# Side-chain variants of a minibinder against ADP-ribosylation factor

A tryptophan on a β-strand lies among the aromatic and aliphatic side chains of this site on ADP-ribosylation factor, a small GTPase, here from Anura (frogs and toads). A 66-residue minibinder faces the site with two helices joined by a loop.

Target sequence: MGTLVSRVQGLCGRSHPRKASIVIIGPHGSGKTTLLYRLKLNKAVETIPTPTYIVETLIFEDIILLVWDVSLGAMGGPLKKHFLEGRQGFLYVVDSTDSETFSDARDELFYNINLDLPFIVLANKQDLDGACSPSELVDHLKLDTLRARKWDVCGCSGITGEGVHEALEKLCKMIAEAEKQ

Starting binder sequence: NREAEILAEAIEEAREEFEDAARYLRDEYESGEISYEEYRDEYEYARRMFGRTRAHLSRRLALALQ

All structures and all changes in binding described here are computed, and none has been checked by experiment. Each design introduces one binder mutation into the parent sequence, meaning the best sequence up to that point, and is compared with it.

## The two helices and their connecting loop

Glu13Tyr, in helix 1, is predicted to be neutral. The glutamate only grazes target Lys19 and Leu66, whereas the tyrosine rests against Leu66. Elsewhere, binder Glu42 gains a hydrogen bond to the backbone of target Leu79. These additions bring no net advantage, and the starting sequence remains the parent.

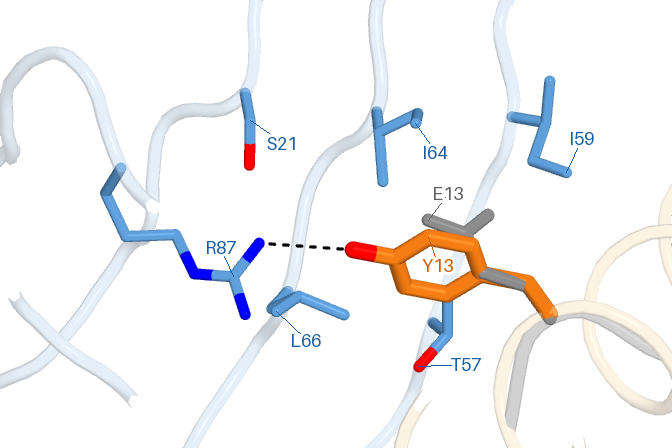
Glu13Tyr near target Leu66, Ile64 and Arg87, with the old binder laid onto the new pose, the old side chain in gray, the new one in orange and target residues in blue. Here and below, any dashes link polar atoms that lie close in one sampled model; a bond that most other predictions lack is treated as absent in the text.

With Met49Tyr, in helix 2, computed binding goes down sharply. The methionine lies among target Tyr53, Trp68, Met75 and Phe83, a hydrophobic cluster that a flexible side chain can mould itself to. A rigid phenol ring may fit poorly there, but the mutant cannot be placed reliably on the target, so its contacts are unknown. Met49 stays.

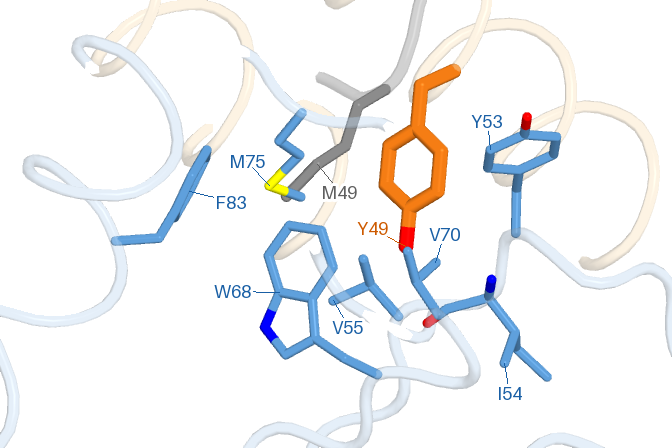
Met49Tyr with target Tyr53, Trp68, Met75 and Phe83.

Ile34Phe, in the loop, scores below the parent sequence and is not kept. The isoleucine leans on target Pro78. The modelled placement of this mutant is also uncertain, so no specific contact accounts for the decline.

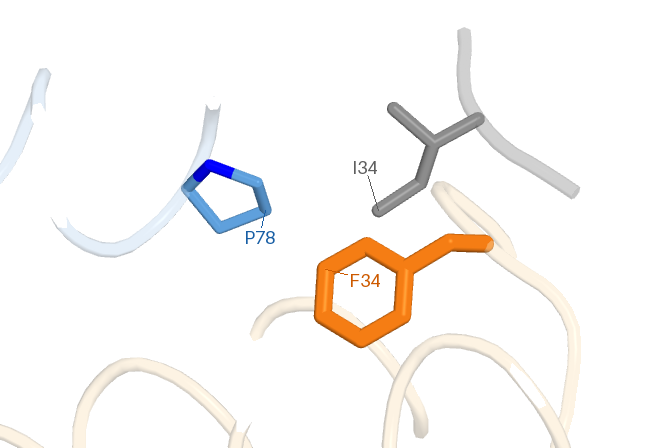
Ile34Phe beside target Pro78.

The Glu42Asn design, altered in helix 2, is predicted to bind much more tightly. The glutamate lies against target Gly76 and Leu79 and hydrogen-bonds to the Gly76 backbone. The shorter asparagine touches both, adds target Pro78 and bonds to the Leu79 backbone instead. Farther along the helix, binder Leu57 meets target Val55. A plausible reason for the gain is that an uncharged residue is easier to bury against backbone and nonpolar side chains than a carboxylate. Asn42 is carried forward.

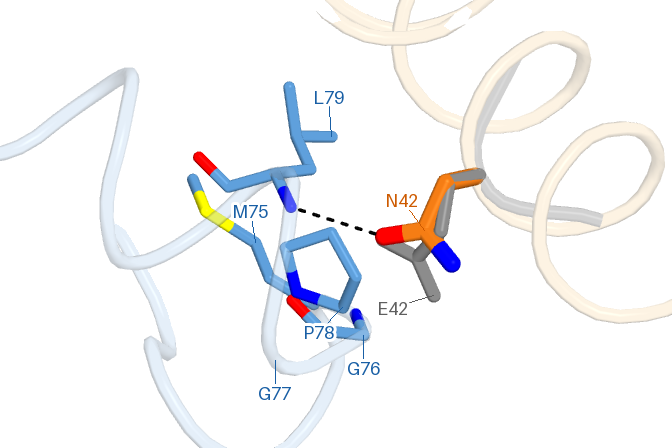
Glu42Asn with target Gly76, Pro78 and Leu79.

## Around target Trp68 and Pro78

Ala14Val, in helix 1, is predicted to be beneficial. Alanine makes no lasting contact with the target, while valine reaches target Trp68. Its extra methyl groups probably cover part of the indole ring that alanine is too short to reach. Val14 joins Asn42 in the parent sequence.

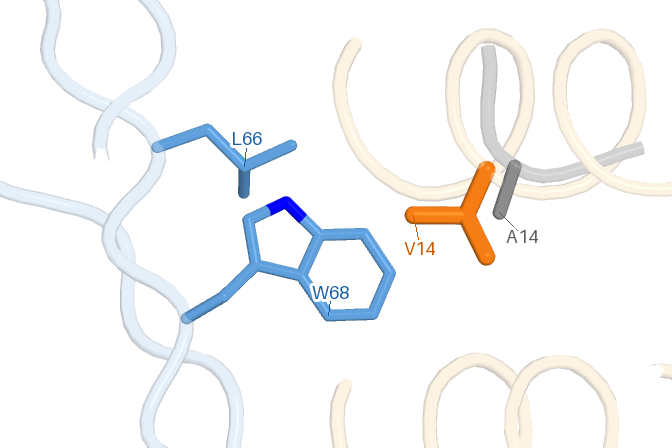
Ala14Val with target Leu66 and Trp68.

Leu25Ile, also in helix 1, leaves computed binding about level. The side chain shifts from target Pro78 to Leu79, the backbone of binder Ala21 gains a hydrogen bond to target His82, and binder Arg60 no longer sits near the like-charged target Lys40. Exchanging one nonpolar contact for another appears to be an even trade, and Leu25 is retained.

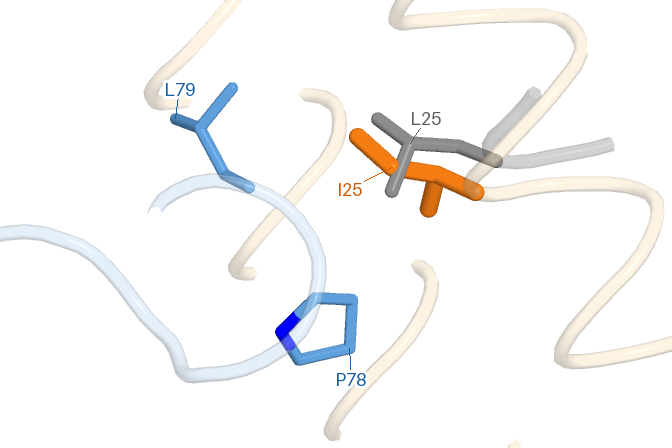
Leu25Ile beside target Pro78 and Leu79.

On mutation of Met49 to isoleucine (Met49Ile), the modelled interface deteriorates severely. Isoleucine keeps target Tyr53 and picks up Val70 but gives up Met75 and Phe83, and binder Arg52 also parts from target Tyr53. Hydrophobicity alone thus seems insufficient: a short, β-branched residue probably cannot follow the path that methionine takes through the cluster. The mutation is discarded.

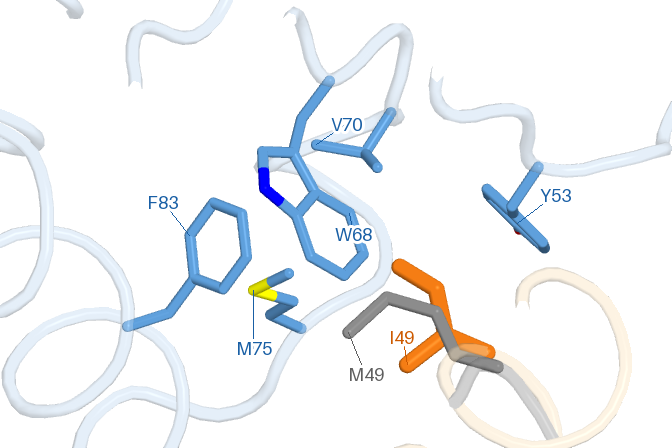
Met49Ile among target Tyr53, Val70, Met75 and Phe83.

Asn42Phe scores on a par with the parent sequence. The ring keeps target Gly76 and Pro78 and adds Met75, but loses both the packing and the hydrogen bond at Leu79. Binder Met49, Thr53 and His56 gain contacts with target Val70, Tyr53 and Glu56, respectively, while binder Leu25 and Ile34 leave target Pro78. That two such different uncharged residues perform alike suggests that shedding the glutamate's charge matters more than any particular hydrogen bond. Asn42 stays.

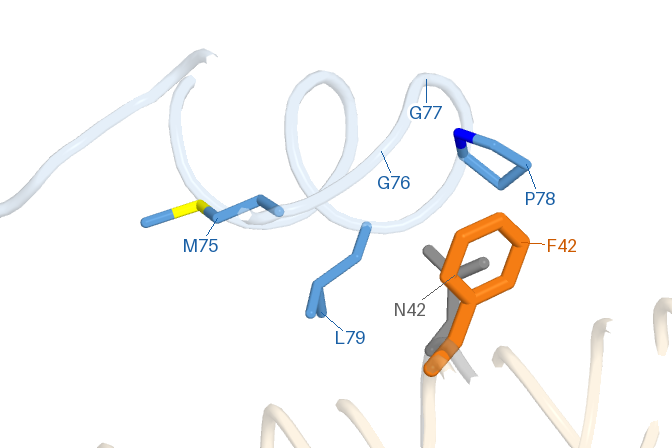
Asn42Phe with target Met75, Gly76, Pro78 and Leu79.

Ile34Phe, now made in the parent sequence carrying Val14 and Asn42, is predicted to be neutral. Phenylalanine rests on target Pro78 as isoleucine does, and binder Met49, Thr53 and His56 again pick up target Val70, Tyr53 and Glu56. The same mutation is deleterious in the model of the starting sequence, so its effect seems to depend on the background. It helps in neither and is not adopted.

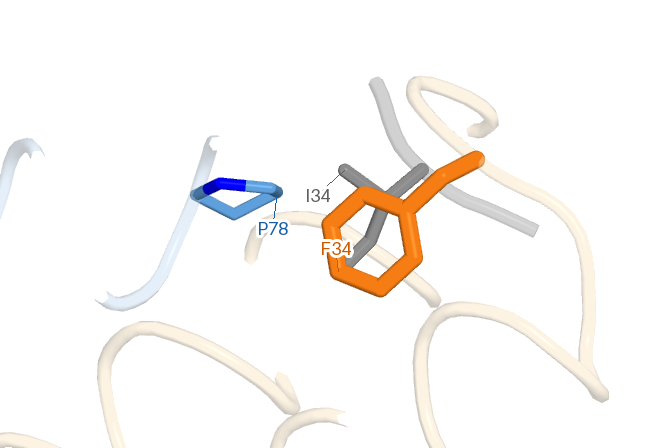
Ile34Phe and target Pro78.

## The target strands near Val55 and Thr57

The Ala10Leu design, altered in helix 1, is predicted to bind far more weakly. Alanine is in marginal contact with target Thr57 and Leu66, and leucine merely brushes Thr57. So small a difference in contacts does not explain so large a loss, although the position may lack room for a bigger side chain. Ala10 is retained.

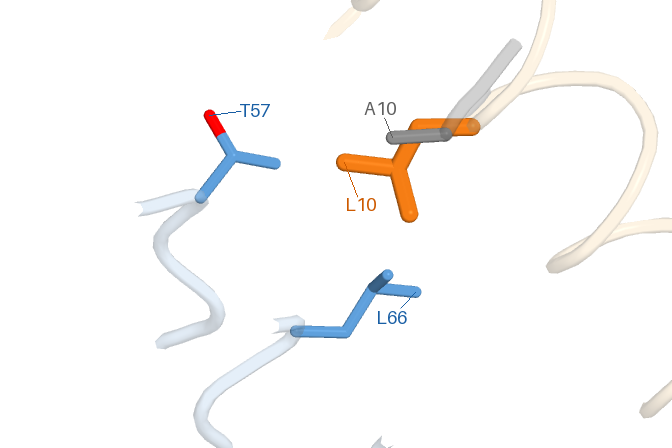
Ala10Leu near target Thr57 and Leu66.

Computed binding is essentially unchanged by Leu57Phe in helix 2. Leucine touches target Val55, and the larger ring extends to target Thr57 and Leu66 as well. Binder Met49 gains contact with target Trp68, but a salt bridge between binder Glu13 and target Lys19 is lost. The gains and the loss may cancel, and the parent sequence keeps Leu57.

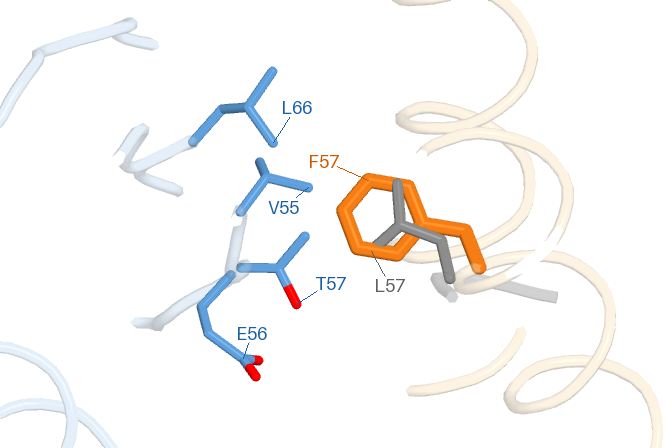
Leu57Phe with target Val55, Thr57 and Leu66.

Arg60Glu, a charge reversal in helix 2, is predicted to be neutral. Arginine forms a salt bridge with target Glu56 but lies close to the positive target Lys40. Glutamate removes that repulsion only to face a like charge at Glu56. Meanwhile, binder His56 settles against target Glu56, and binder Ile34 leaves target Pro78. With both charges nearby on the target, neither sign seems preferred, and Arg60 stays.

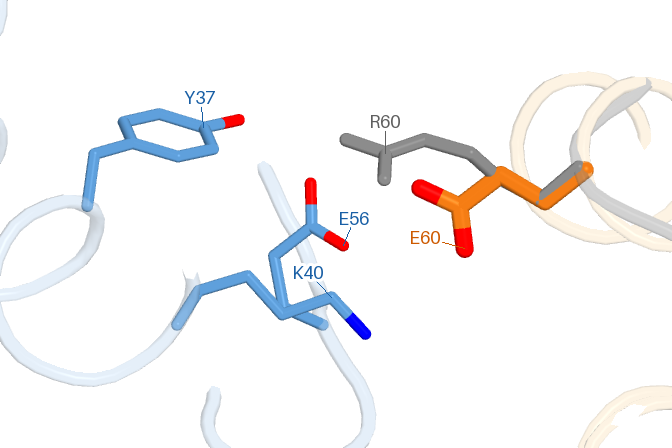
Arg60Glu with target Tyr37, Lys40 and Glu56.

With Thr53Gly, in helix 2, computed binding goes up. Threonine sits against target Val55 and Trp68, whereas glycine scarcely reaches Val55. Binder His56 gains target Glu56 and binder Ile34 loses its hold on target Pro78, but the same shifts accompany the neutral Arg60Glu, so the contacts do not explain the gain. Glycine usually destabilizes a helix, and one possibility is that the space freed here lets the helix seat better on the target. Gly53 enters the parent sequence.

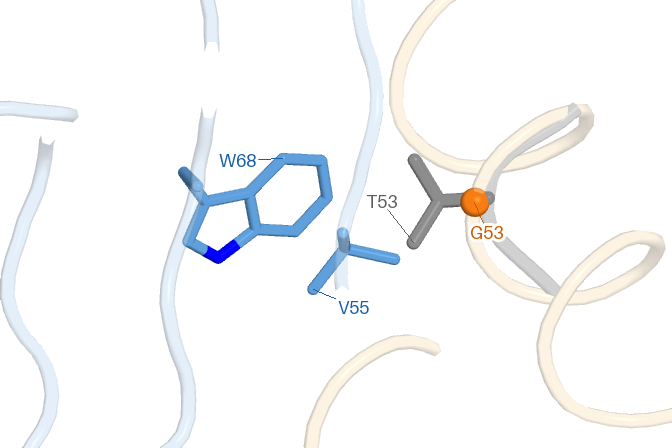
Thr53Gly opposite target Val55 and Trp68.

## Target Tyr53 and the segment from Ala74 to Phe83

Tyr45Phe, in helix 2, scores about the same as the parent sequence. Either ring contacts target Tyr53, Ala74, Met75 and Leu79, which suggests that the aromatic surface does the work and that the hydroxyl is dispensable in this background. Tyr45 is retained.

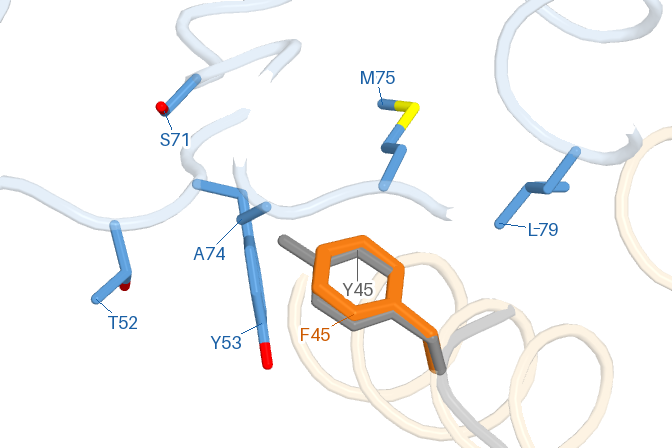
Tyr45Phe among target Tyr53, Ala74, Met75 and Leu79.

The loop mutation Ile34Leu makes no appreciable difference to predicted binding. In this parent sequence isoleucine only skims target Pro78, and leucine restores a fuller contact. That contact appears to contribute little, and the mutation is not carried forward.

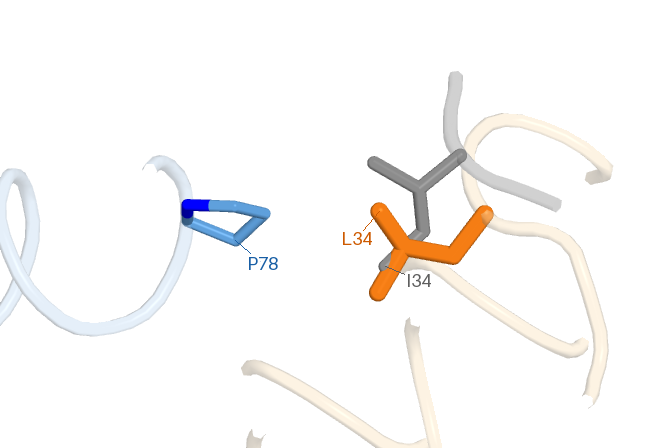
Ile34Leu beside target Pro78.

Met49Tyr, made alongside Val14, Asn42 and Gly53, is predicted to be strongly deleterious. Tyrosine hydrogen-bonds to the backbone of target Ile54 and Asp69 and lies against Ile54, Trp68, Val70 and Met75. Binder Glu17, Ile34 and Phe50 also gain contacts with target Trp68, Pro78 and Phe83, respectively. However, position 49 loses target Tyr53 and Phe83, and binder Tyr45 and Arg52 both lose target Tyr53. As with isoleucine, the likely cost is disruption of the packing around methionine, for which new contacts do not compensate. Met49 stays.

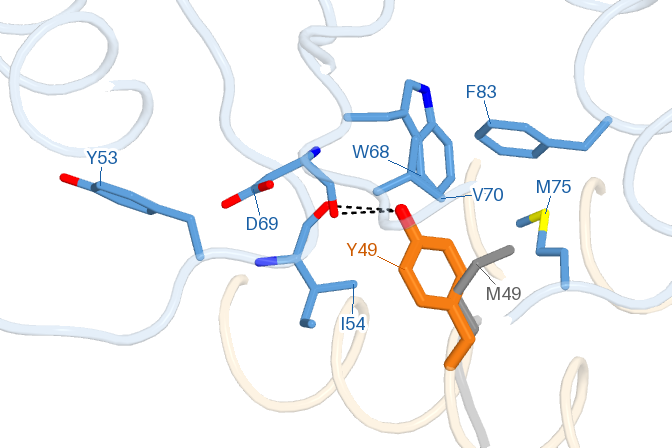
Met49Tyr with target Tyr53, Ile54, Trp68, Asp69, Val70 and Met75.

Tyr24Met, in helix 1, leaves the modelled interface neither better nor worse. Tyrosine spans target Pro78 and His82, while methionine keeps only His82, and binder Leu25 also loses target Pro78. Coverage of this proline again seems to matter little. The parent sequence keeps Tyr24.

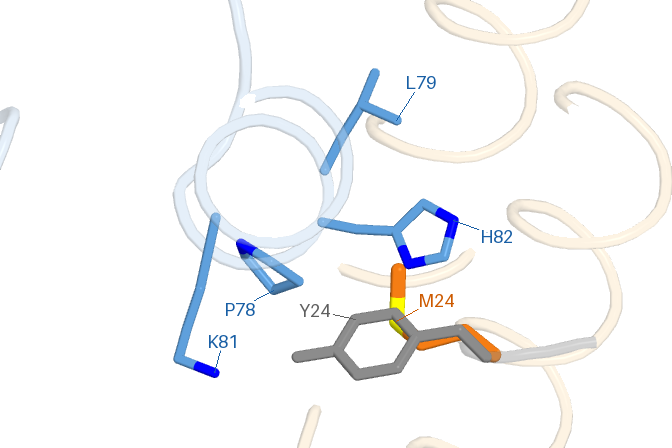
Tyr24Met near target Pro78 and His82.

## The whole interface

The best design combines Ala14Val, Glu42Asn and Thr53Gly. It is predicted to bind much more tightly than the starting sequence, and its interface is modelled with confidence.

Final binder sequence: NREAEILAEAIEEVREEFEDAARYLRDEYESGEISYEEYRDNYEYARRMFGRGRAHLSRRLALALQ

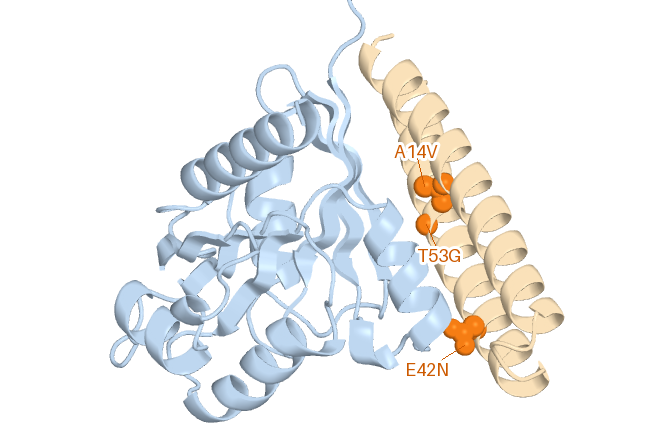
The final complex, with the target in pale blue, the binder in pale orange and the side chains that differ from the start as orange spheres.

The predictions favor a binder centred on the target's hydrophobic cluster. Binder position 49 is best served by methionine, which reaches target Tyr53, Met75 and Phe83. Nearby, either tyrosine or phenylalanine serves at binder position 45, and valine at 14 adds contact with target Trp68. Binder position 42 favors an uncharged residue against the target stretch from Gly76 to Leu79. Small residues are preferred at binder positions 53 (glycine over threonine) and 10 (alanine over leucine).

Around this core, binder Ile6 lies on target Thr57, Ile59 and Ile64, and binder Glu9 and Glu17 form salt bridges with target Lys19 and Arg87, although no mutation tests these positions. The substitutions made at binder positions 13, 24, 25, 34, 57 and 60 bring no predicted gain, even where they add contacts. The predictions argue most strongly against tyrosine or isoleucine at 49, leucine at 10 and glutamate at 42.